# Supplementary Note: A Nanobody Interface on Ribosomal Protein bL27

## The arginine at the centre of the site

One arginine gave this site its character: in the starting model, two aspartates of the nanobody formed salt bridges with it. It belongs to the large ribosomal subunit protein bL27, the target throughout. Every structure and binding outcome described here was computed, and none was measured in the laboratory.

Target, bL27: MAHKKAGGSKARQKSRVAGKRLGVKVGSGQKITTGSIIIRQRGRNIAPGPGARLGRDFTIFAAREGKVAFKTKLGKKYVSVS

Starting nanobody: QVQLQESGGGLVQPGGSLRLSCTASESIDNFLFVGWYRQISGKERELVARIYIFYGDTDYSDSVKGRFTITRDNTKNTVYLQMNSLKRGDTAVYYCNAAAIKGDKAEQIWGQGTQVTVSS

The two are predicted to dock like this:
Amino acid sequence: MAHKKAGGSKARQKSRVAGKRLGVKVGSGQKITTGSIIIRQRGRNIAPGPGARLGRDFTIFAAREGKVAFKTKLGKKYVSVS
Amino acid sequence: QVQLQESGGGLVQPGGSLRLSCTASESIDNFLFVGWYRQISGKERELVARIYIFYGDTDYSDSVKGRFTITRDNTKNTVYLQMNSLKRGDTAVYYCNAAAIKGDKAEQIWGQGTQVTVSS
């Protein structure tokens, strides 16, 4: 019942609503406020450091106001807000 | 749109206790956090306490540690602030604050505030 979409040009348009796109949302050095989402990811590729918290679906968000910094320590990537 | 309703404020003597409640108009299961700020007359709003919903960890300002406790009841979409050993300096308007996920972003939401007055 629910197929279709190959073929006609109309079958592919508007197939995805923006909203849950993965990726880094705030770059290193940028200032953000508490509650801002920093990165959405599928796994624990980047860990939360000081000033950041891990939420549902591996999302990392700011737990304080400050500047974002992406760092690597002992082979592990993390993000902090200072 | 998510709304927050505070209750439980009032007049209390020094040394007394109050419990504030903040009820959200929808489930808090997917919120990033719910917490409380206060505004003491003549000062800027300051964080009092915050609970991060997914893991349940908490933050407190130094001025309230050991006296205030933030808890939640997800089945009632409600967060509580138990305030013990109240001091005159705790007199303020207390605001519930939350961050709810909306798509790629989180939206901050504020309640209208509830007055707590500590006076003999």
């Amino acid at each position: 019942m629910a197929h279709k979409k190959a073929g006609g040009s109309k079958a592919r348009q508007k197939s995805r609503v923006a909203g849950k796109r993965l990726g880094v949302k705030v770059g290193s050095g940028q200032k953000i406020t508490t509650g801002s989402i920093i990165i959405r990811q599928r796994g624990r590729n980047i860990a939360p450091g000081p000033g950041a918290r891990l939420g549902r679906d591996f999302t990392i968000f700011a737990a304080r106001e400050g500047k974002v910094a992406f760092k690597t320590k002992l082979g592990k990537k993390y993000v902090s807000v200072s | 749109q998510v709304q927050l309703q505070e209750s439980g404020g009032g007049l209390v003597q020094p040394g007394g206790s109050l419990r504030l409640s903040c009820t959200a108009s929808e489930s808090i299961d997917n919120f990033l956090f719910v917490g409380w700020y206060r505004q003491i007359s003549g000062k800027e709003r300051e964080l009092v306490a915050r609970i991060y919903i997914f893991y349940g960890d908490t933050d407190y300002s130094d001025s309230v540690k050991g006296r205030f406790t933030i808890t939640r009841d997800n089945t009632k979409n409600t967060v509580y602030l138990q305030m013990n050993s109240l001091k005159r300096g705790d007199t303020a308007v207390y605001y519930c604050n939350a961050a709810a996920i909306k798509g790629d972003k989180a939206e901050q939401i504020w309640g209208q505030g509830t007055q707590v007055t500590v006076s003999s």

Numbering runs sequentially along each chain, so it does not follow antibody conventions. The central arginine was the target's Arg53, paired with binder Asp57 and Asp59 in the second binding loop, CDR2. Next to them, binder Tyr52 packed on the target's Arg53, Phe61 and Ala63, Phe54 on Gly55 and Arg56, and Tyr55 on Leu54. From CDR1, Asn30 hydrogen-bonded to Arg56, while Leu32 and Phe33 covered Phe61 and the Thr34–Gly35 stretch. From CDR3, Asp104 reached Arg21 and Lys25, and Gln108 reached Thr34.

## Around Arg53 and Arg56

The first mutant combined asparagine 30 to serine, tyrosine 52 to asparagine and aspartate 57 to asparagine. The way I see it, this set was a large predicted loss for binding, and the starting design remained the current lead. Asn30 had held Arg56, Tyr52 had covered Arg53, Phe61 and Ala63, and Asp57 had paired with Arg53. The mutant gave no pose reliable enough to show what replaced those contacts. Losing an aromatic ring and a negative charge together probably hurt, though the shares cannot be separated.

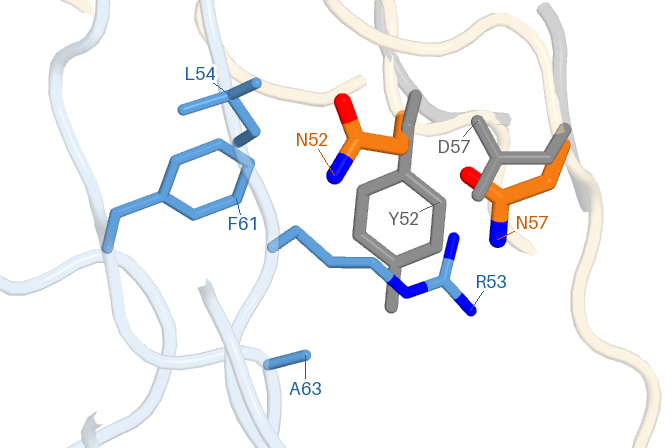
Tyrosine 52 to asparagine and aspartate 57 to asparagine, old side chains gray and new ones orange, laid onto the earlier pose beside the target's Arg53, Leu54, Phe61 and Ala63 in blue. Only one of the repeated predictions is pictured each time, with dashes for its possible hydrogen bonds; some don't hold up in repeat predictions, and the text doesn't count them.

The next mutant carried phenylalanine 54 to leucine and tyrosine 55 to alanine, neighbours in CDR2. Regarding the target, it was predicted to be a far worse binder than the current lead, which stayed in place. Phe54 had packed on Gly55 and Arg56, and Tyr55 on Leu54; the model could not place their replacements with confidence. Both new side chains were smaller, so reduced cover over this strand is a plausible cause.

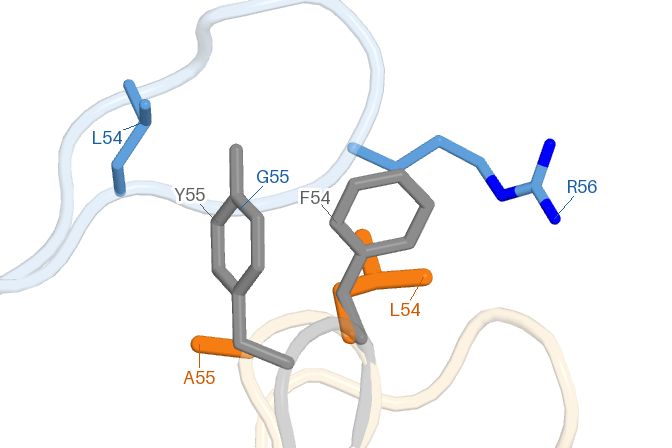
Phenylalanine 54 to leucine and tyrosine 55 to alanine, laid onto the earlier pose beside the target's Leu54, Gly55 and Arg56.

Asparagine 30 to aspartate was then joined with tyrosine 55 to glutamate. This mutant behaved as an improved binder in the predictions, and both mutations were carried forward. Asp30 exchanged the hydrogen bond to Arg56 for a salt bridge. Glu55 kept the packing on Leu54, added a salt bridge with Arg53, and hydrogen-bonded through its side chain to Leu54's backbone. Binder Phe54 also gained packing on Leu54, and Ile101 on Thr59. Negative charge facing two arginines likely helped, but the two mutations were not tested apart.

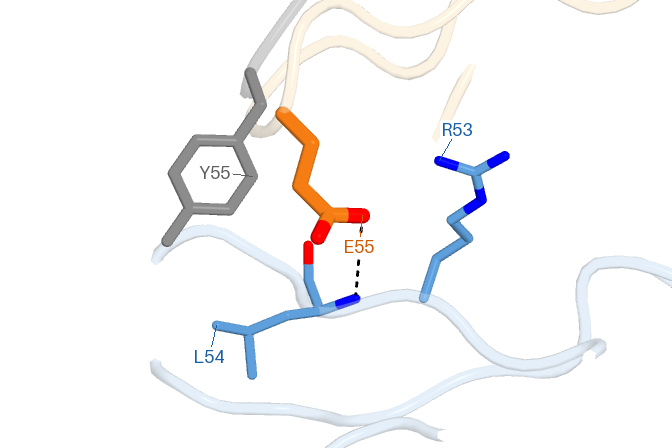
Tyrosine 55 to glutamate beside the target's Arg53 and Leu54.

## The Thr34 edge and the loop flanks

Aspartate 59 to glutamine and glutamine 108 to threonine came next. The way I see it, the pair was a large predicted loss for binding, so the current lead was unchanged. Asp59 was by now only grazing Arg53, whereas Gln108's side chain hydrogen-bonded to Thr34's backbone. No trustworthy pose emerged for the mutant. Threonine is shorter than glutamine and may not have reached the same partner, but the loss of charge at position 59 could also have contributed.

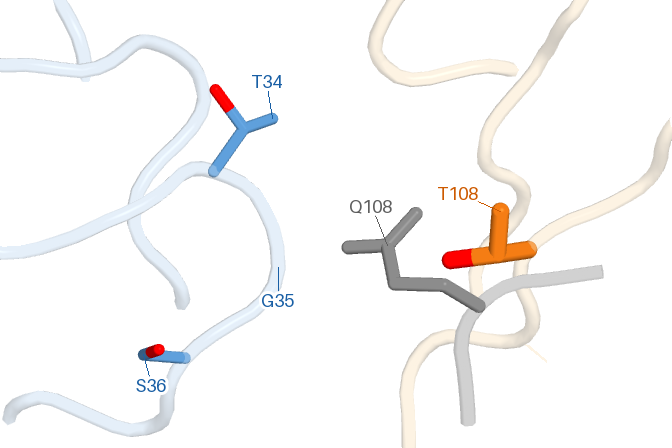
Glutamine 108 to threonine beside the target's Thr34, Gly35 and Ser36.

The following mutant paired phenylalanine 31 to leucine, in CDR1, with threonine 58 to serine, in CDR2. Regarding the target, it was predicted to be a better binder than the current lead, and it became the new one. Neither position had a steady target contact before or after. Elsewhere, Glu55 gained packing on Arg53 and Asp104 on Lys25, while Asp57 lost its packing on Arg53. These small shifts do not clearly explain the gain.

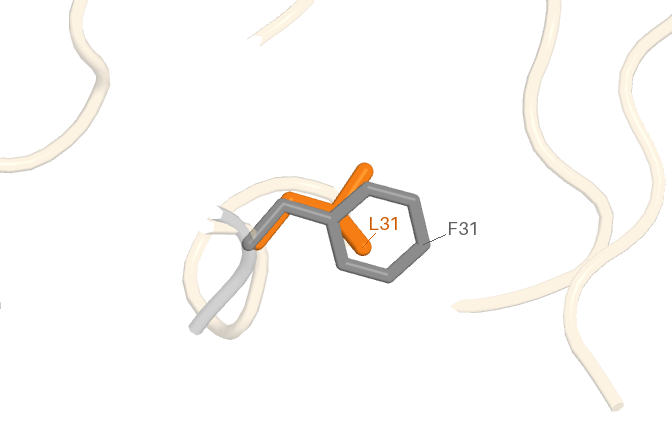
Phenylalanine 31 to leucine, with no target residue close enough to be drawn.

## The Arg21 loop and the Arg53–Leu54 strand

Tyrosine 52 to tryptophan was combined with aspartate 104 to tyrosine. In the predictions this mutant behaved as a severely compromised binder, and the current lead was kept. Asp104 had paired with Lys25, hydrogen-bonded to Arg21's backbone and packed on both residues; Tyr52 still covered Arg53, Phe61 and Ala63. The mutant's own contacts could not be modelled reliably. Tyrosine cannot supply the negative charge that Asp104 offered Lys25, which may be part of the reason, alongside the bulkier tryptophan.

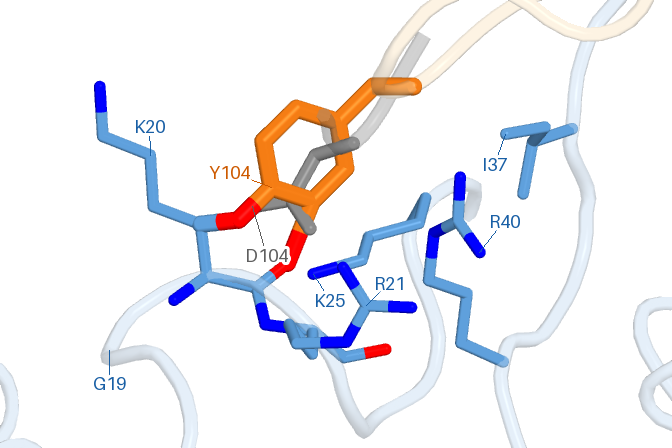
Aspartate 104 to tyrosine beside the target's Gly19, Lys20, Arg21, Lys25, Ile37 and Arg40.

Glutamate 55 to aspartate was tried with glycine 103 to serine. The way I see it, this was a large predicted loss for binding, and neither mutation was retained. Asp55 kept the salt bridge with Arg53 but lost the packing on Arg53 and Leu54 and the hydrogen bond to Leu54's backbone. Ser103 preserved the hydrogen bond that Gly103's backbone had made to Arg40. Nearby, Asp104 gained a salt bridge with Arg40 but gave up its hydrogen bond to Arg21 and its packing on Lys25. Aspartate's shorter side chain probably explains the thinner contact at position 55.

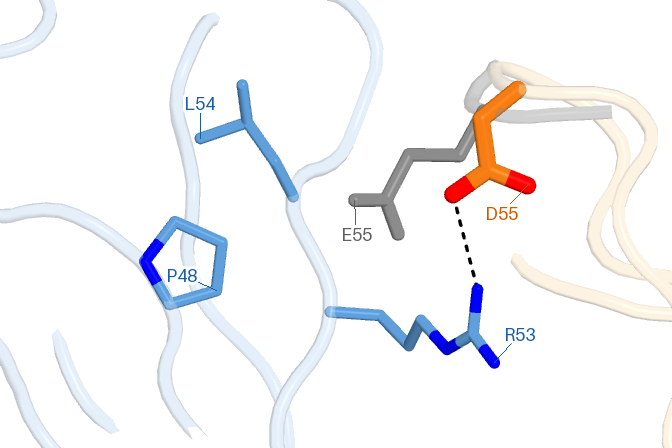
Glutamate 55 to aspartate beside the target's Pro48, Arg53 and Leu54.

Three positions then returned to their starting residues: aspartate 30 to asparagine, leucine 31 to phenylalanine and glutamate 55 to tyrosine. Regarding the target, this mutant was predicted to be a far worse binder than the current lead, which stood. Asn30 made a hydrogen bond to Arg56 in place of the salt bridge, and Tyr55 only brushed Arg44 and Leu54. Phe54 lost Leu54, and Ile101 lost Ile37 and Thr59. Removing two negative charges near the arginines likely mattered, although position 31 changed too.

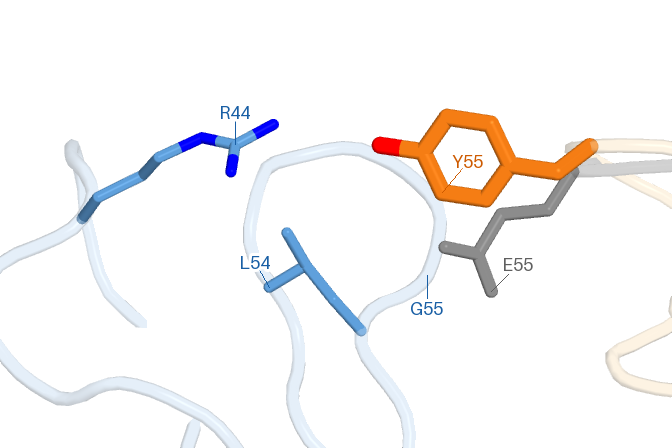
Glutamate 55 to tyrosine, with the old binder laid onto the new pose, beside the target's Arg44, Leu54 and Gly55.

## The Leu54–Arg56 strand

Phenylalanine 54 to valine was introduced with alanine 100 to glycine, the latter in CDR3. The mutant behaved as a compromised binder in the predictions, by a plain margin, and was not adopted. Val54 still packed on Gly55 and Arg56 but no longer on Leu54. Position 100 had no steady contact either way, and Asp30 gained packing on Arg56. Valine's smaller surface offers a reasonable explanation, though glycine 100 cannot be excluded.

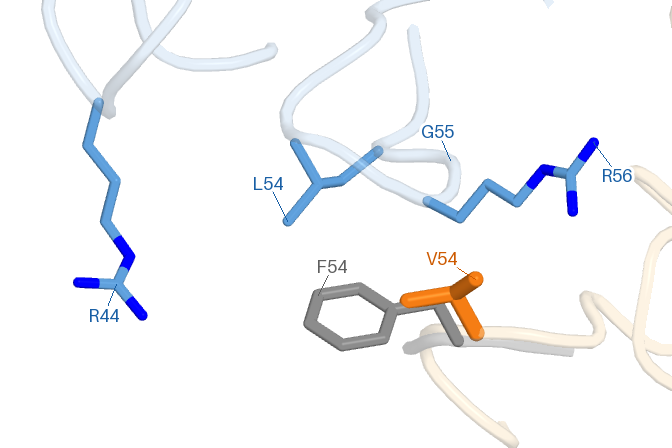
Phenylalanine 54 to valine beside the target's Arg44, Leu54, Gly55 and Arg56.

A triple mutant followed: phenylalanine 33 to arginine, tyrosine 52 to serine and phenylalanine 54 to proline. The way I see it, the set was a large predicted loss for binding, leaving the current lead as it was. Phe33 had packed on Thr34, Gly35 and Phe61, with Tyr52 and Phe54 covering the neighbouring strands. The model offered no dependable view of the new contacts. Three aromatic side chains disappeared at once, which probably stripped much of the nonpolar cover.

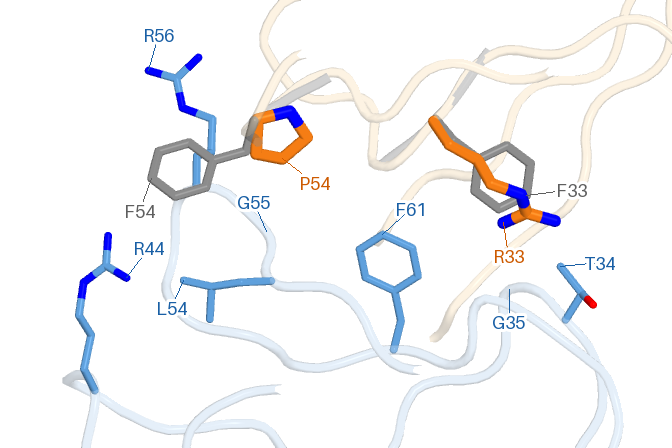
Phenylalanine 33 to arginine and phenylalanine 54 to proline, laid onto the earlier pose beside the target's Thr34, Gly35, Arg44, Leu54, Gly55, Arg56 and Phe61.

Phenylalanine 54 to isoleucine was next paired with aspartate 57 to lysine. Regarding the target, this mutant was predicted to be a far worse binder than the current lead, which was retained. Phe54 had packed on Leu54, Gly55 and Arg56, and Asp57 had formed a salt bridge with Arg53. The replacements had no firmly predicted position. Lysine would bring positive charge towards an arginine, a likely source of repulsion, but isoleucine 54 may have added to the damage.

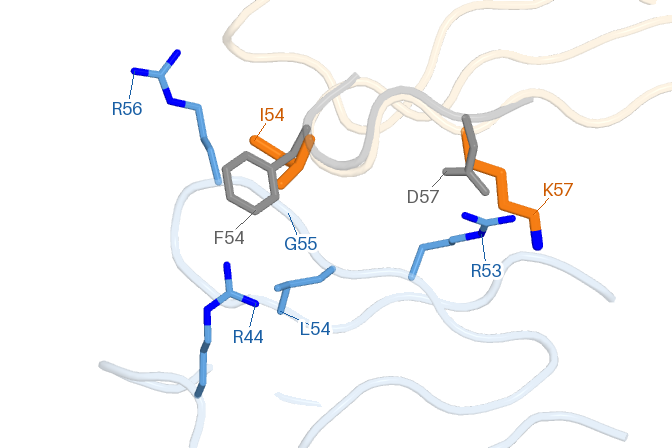
Phenylalanine 54 to isoleucine and aspartate 57 to lysine, laid onto the earlier pose beside the target's Arg44, Arg53, Leu54, Gly55 and Arg56.

Aspartate 29 to glutamine was then combined with glutamate 55 to tyrosine. In the predictions the mutant behaved as a severely compromised binder, and the current lead held. Asp29 had touched Arg56 only lightly, while Glu55 had both paired with Arg53 and engaged Leu54. The mutant's pose was too uncertain to read. Both mutations removed negative charge near arginines, which may account for the loss.

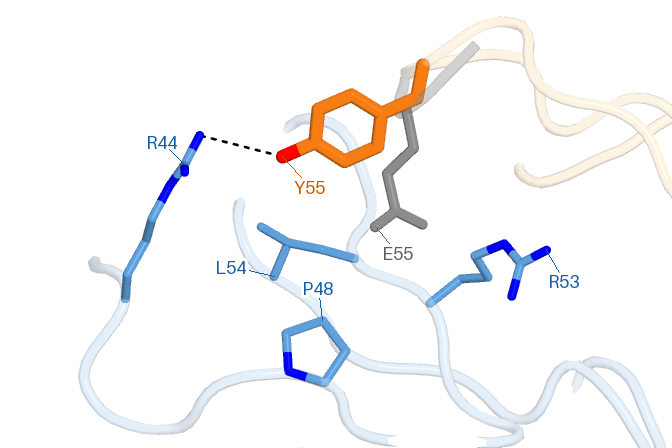
Glutamate 55 to tyrosine beside the target's Arg44, Pro48, Arg53 and Leu54.

## Phe61, Arg40 and the Ala63 neighbourhood

Leucine 32 to methionine, alanine 100 to phenylalanine and glycine 103 to aspartate were introduced together. The way I see it, the trio was a predicted gain for binding, and all three mutations entered the current lead. Met32 kept the packing on Phe61 and added Gly35. Phe100 made no steady contact, and Asp103 lost the backbone hydrogen bond to Arg40. Asp104, however, exchanged its Lys25 contacts for a salt bridge with Arg40 and packing on Lys20. Methionine's flexible nonpolar chain may have helped, but the contacts do not single out one mutation.

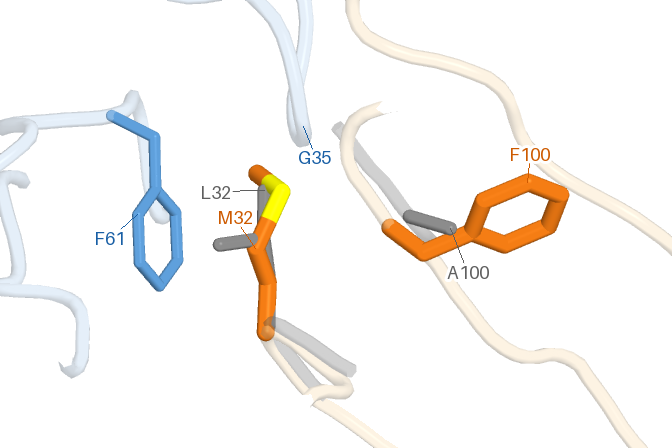
Leucine 32 to methionine and alanine 100 to phenylalanine beside the target's Gly35 and Phe61.

Tyrosine 52 to tryptophan returned, now with aspartate 104 to glutamate. Regarding the target, this mutant was predicted to be a far worse binder than the current lead, which was kept. Asp104 had held Arg40 by a salt bridge and Arg21 by a hydrogen bond to its backbone. No secure pose showed whether Glu104 did the same. Its charge was unchanged, so its extra length, the larger ring at position 52, or both may have been at fault.

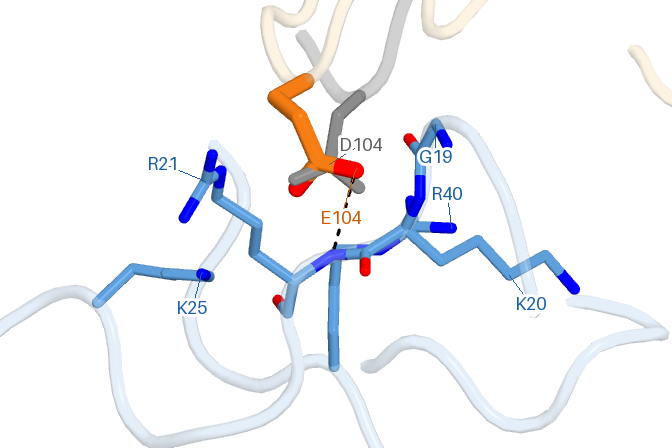
Aspartate 104 to glutamate beside the target's Gly19, Lys20, Arg21, Lys25 and Arg40.

Tyrosine 52 to glutamate was tested with phenylalanine 54 to tyrosine. The mutant behaved as a severely compromised binder in the predictions, and the current lead did not change. Tyr52 had packed on Arg53, Phe61 and Ala63, and Phe54 on Leu54, Gly55 and Arg56; the new arrangement remained unresolved. Glutamate gave up the aromatic surface beside Phe61, a probable cost, while the effect of tyrosine 54 could not be isolated.

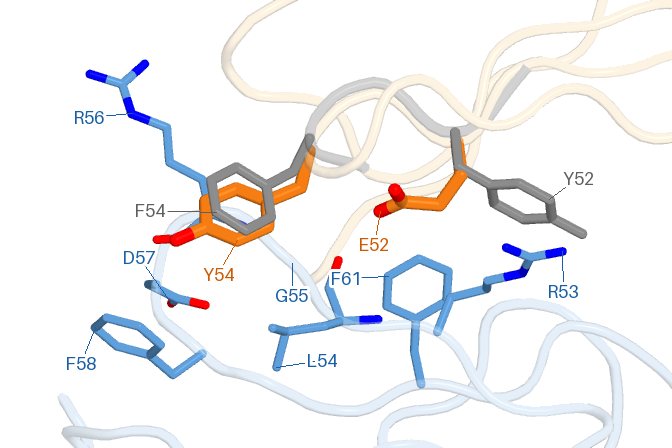
Phenylalanine 54 to tyrosine and tyrosine 52 to glutamate, laid onto the earlier pose beside the target's Arg53, Leu54, Gly55, Arg56, Asp57, Phe58 and Phe61.

Another triple mutant brought together aspartate 30 to arginine, tyrosine 52 to tryptophan and glutamine 108 to isoleucine. The way I see it, this was a large predicted loss for binding, and the current lead was left intact. Asp30 had paired with Arg56, Tyr52 had covered Arg53, Phe61 and Ala63, and Gln108 had hydrogen-bonded to Thr34's backbone. The new contacts could not be established. Arginine 30 would face Arg56 with like charge, and isoleucine's side chain cannot hydrogen-bond, so either could have contributed.

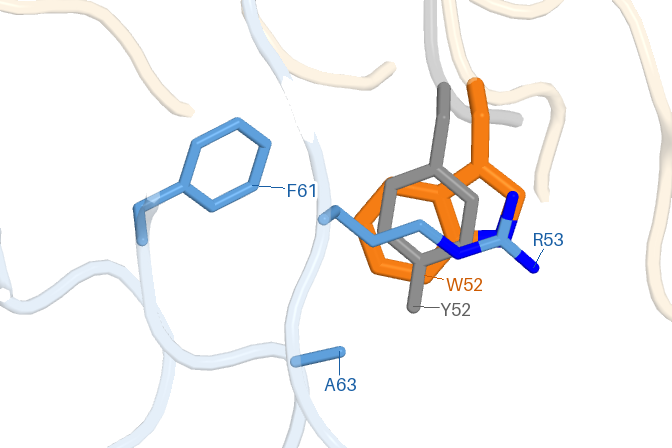
Tyrosine 52 to tryptophan beside the target's Arg53, Phe61 and Ala63.

## The final design

The best design overall was the lead established by methionine 32, phenylalanine 100 and aspartate 103. It also carried aspartate 30, leucine 31, glutamate 55 and serine 58. It was predicted to bind far better than the starting nanobody, with moderate confidence in its interface.

Final nanobody: QVQLQESGGGLVQPGGSLRLSCTASESIDDLMFVGWYRQISGKERELVARIYIFEGDSDYSDSVKGRFTITRDNTKNTVYLQMNSLKRGDTAVYYCNAAFIKDDKAEQIWGQGTQVTVSS

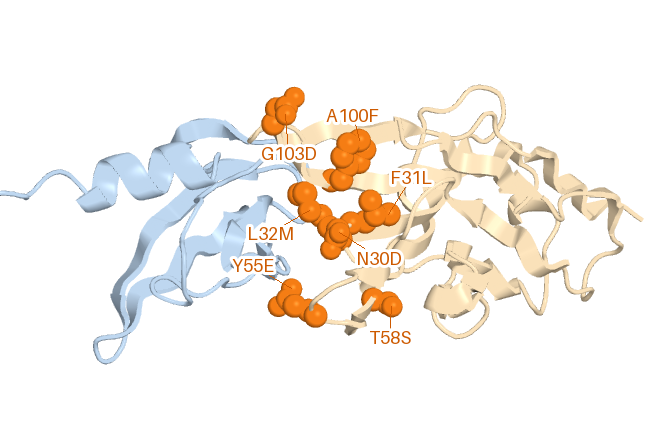
The whole final complex, with the target pale blue, the binder pale orange and the side chains that differ from the start shown as orange spheres.

## What this target wants from a binder

The predictions favored acidic side chains facing the target's arginines. Aspartate at position 30 suited Arg56, and aspartate at 57 suited Arg53. At 55, glutamate was favored over tyrosine, alanine and aspartate; in the final model it packed on Arg53 and Leu54 and hydrogen-bonded to Leu54's backbone. Aspartate 104 served Arg21 and Arg40, and neither tyrosine nor glutamate replaced it successfully.

They also favored aromatic cover: tyrosine at 52 over Arg53, Phe61 and Ala63, phenylalanine at 54 over Leu54 to Arg56, and phenylalanine at 33 near Thr34, Gly35 and Phe61. No substitute tried at these positions was accepted, not even tryptophan at 52 or tyrosine at 54. Methionine at 32 and glutamine at 108 completed the favored set.

The changes to avoid were added positive charge near the arginines, lost acids, and trimmed or swapped side chains at 52 and 54. These lessons keep some doubt, because every mutant combined mutations and no single change was tested alone.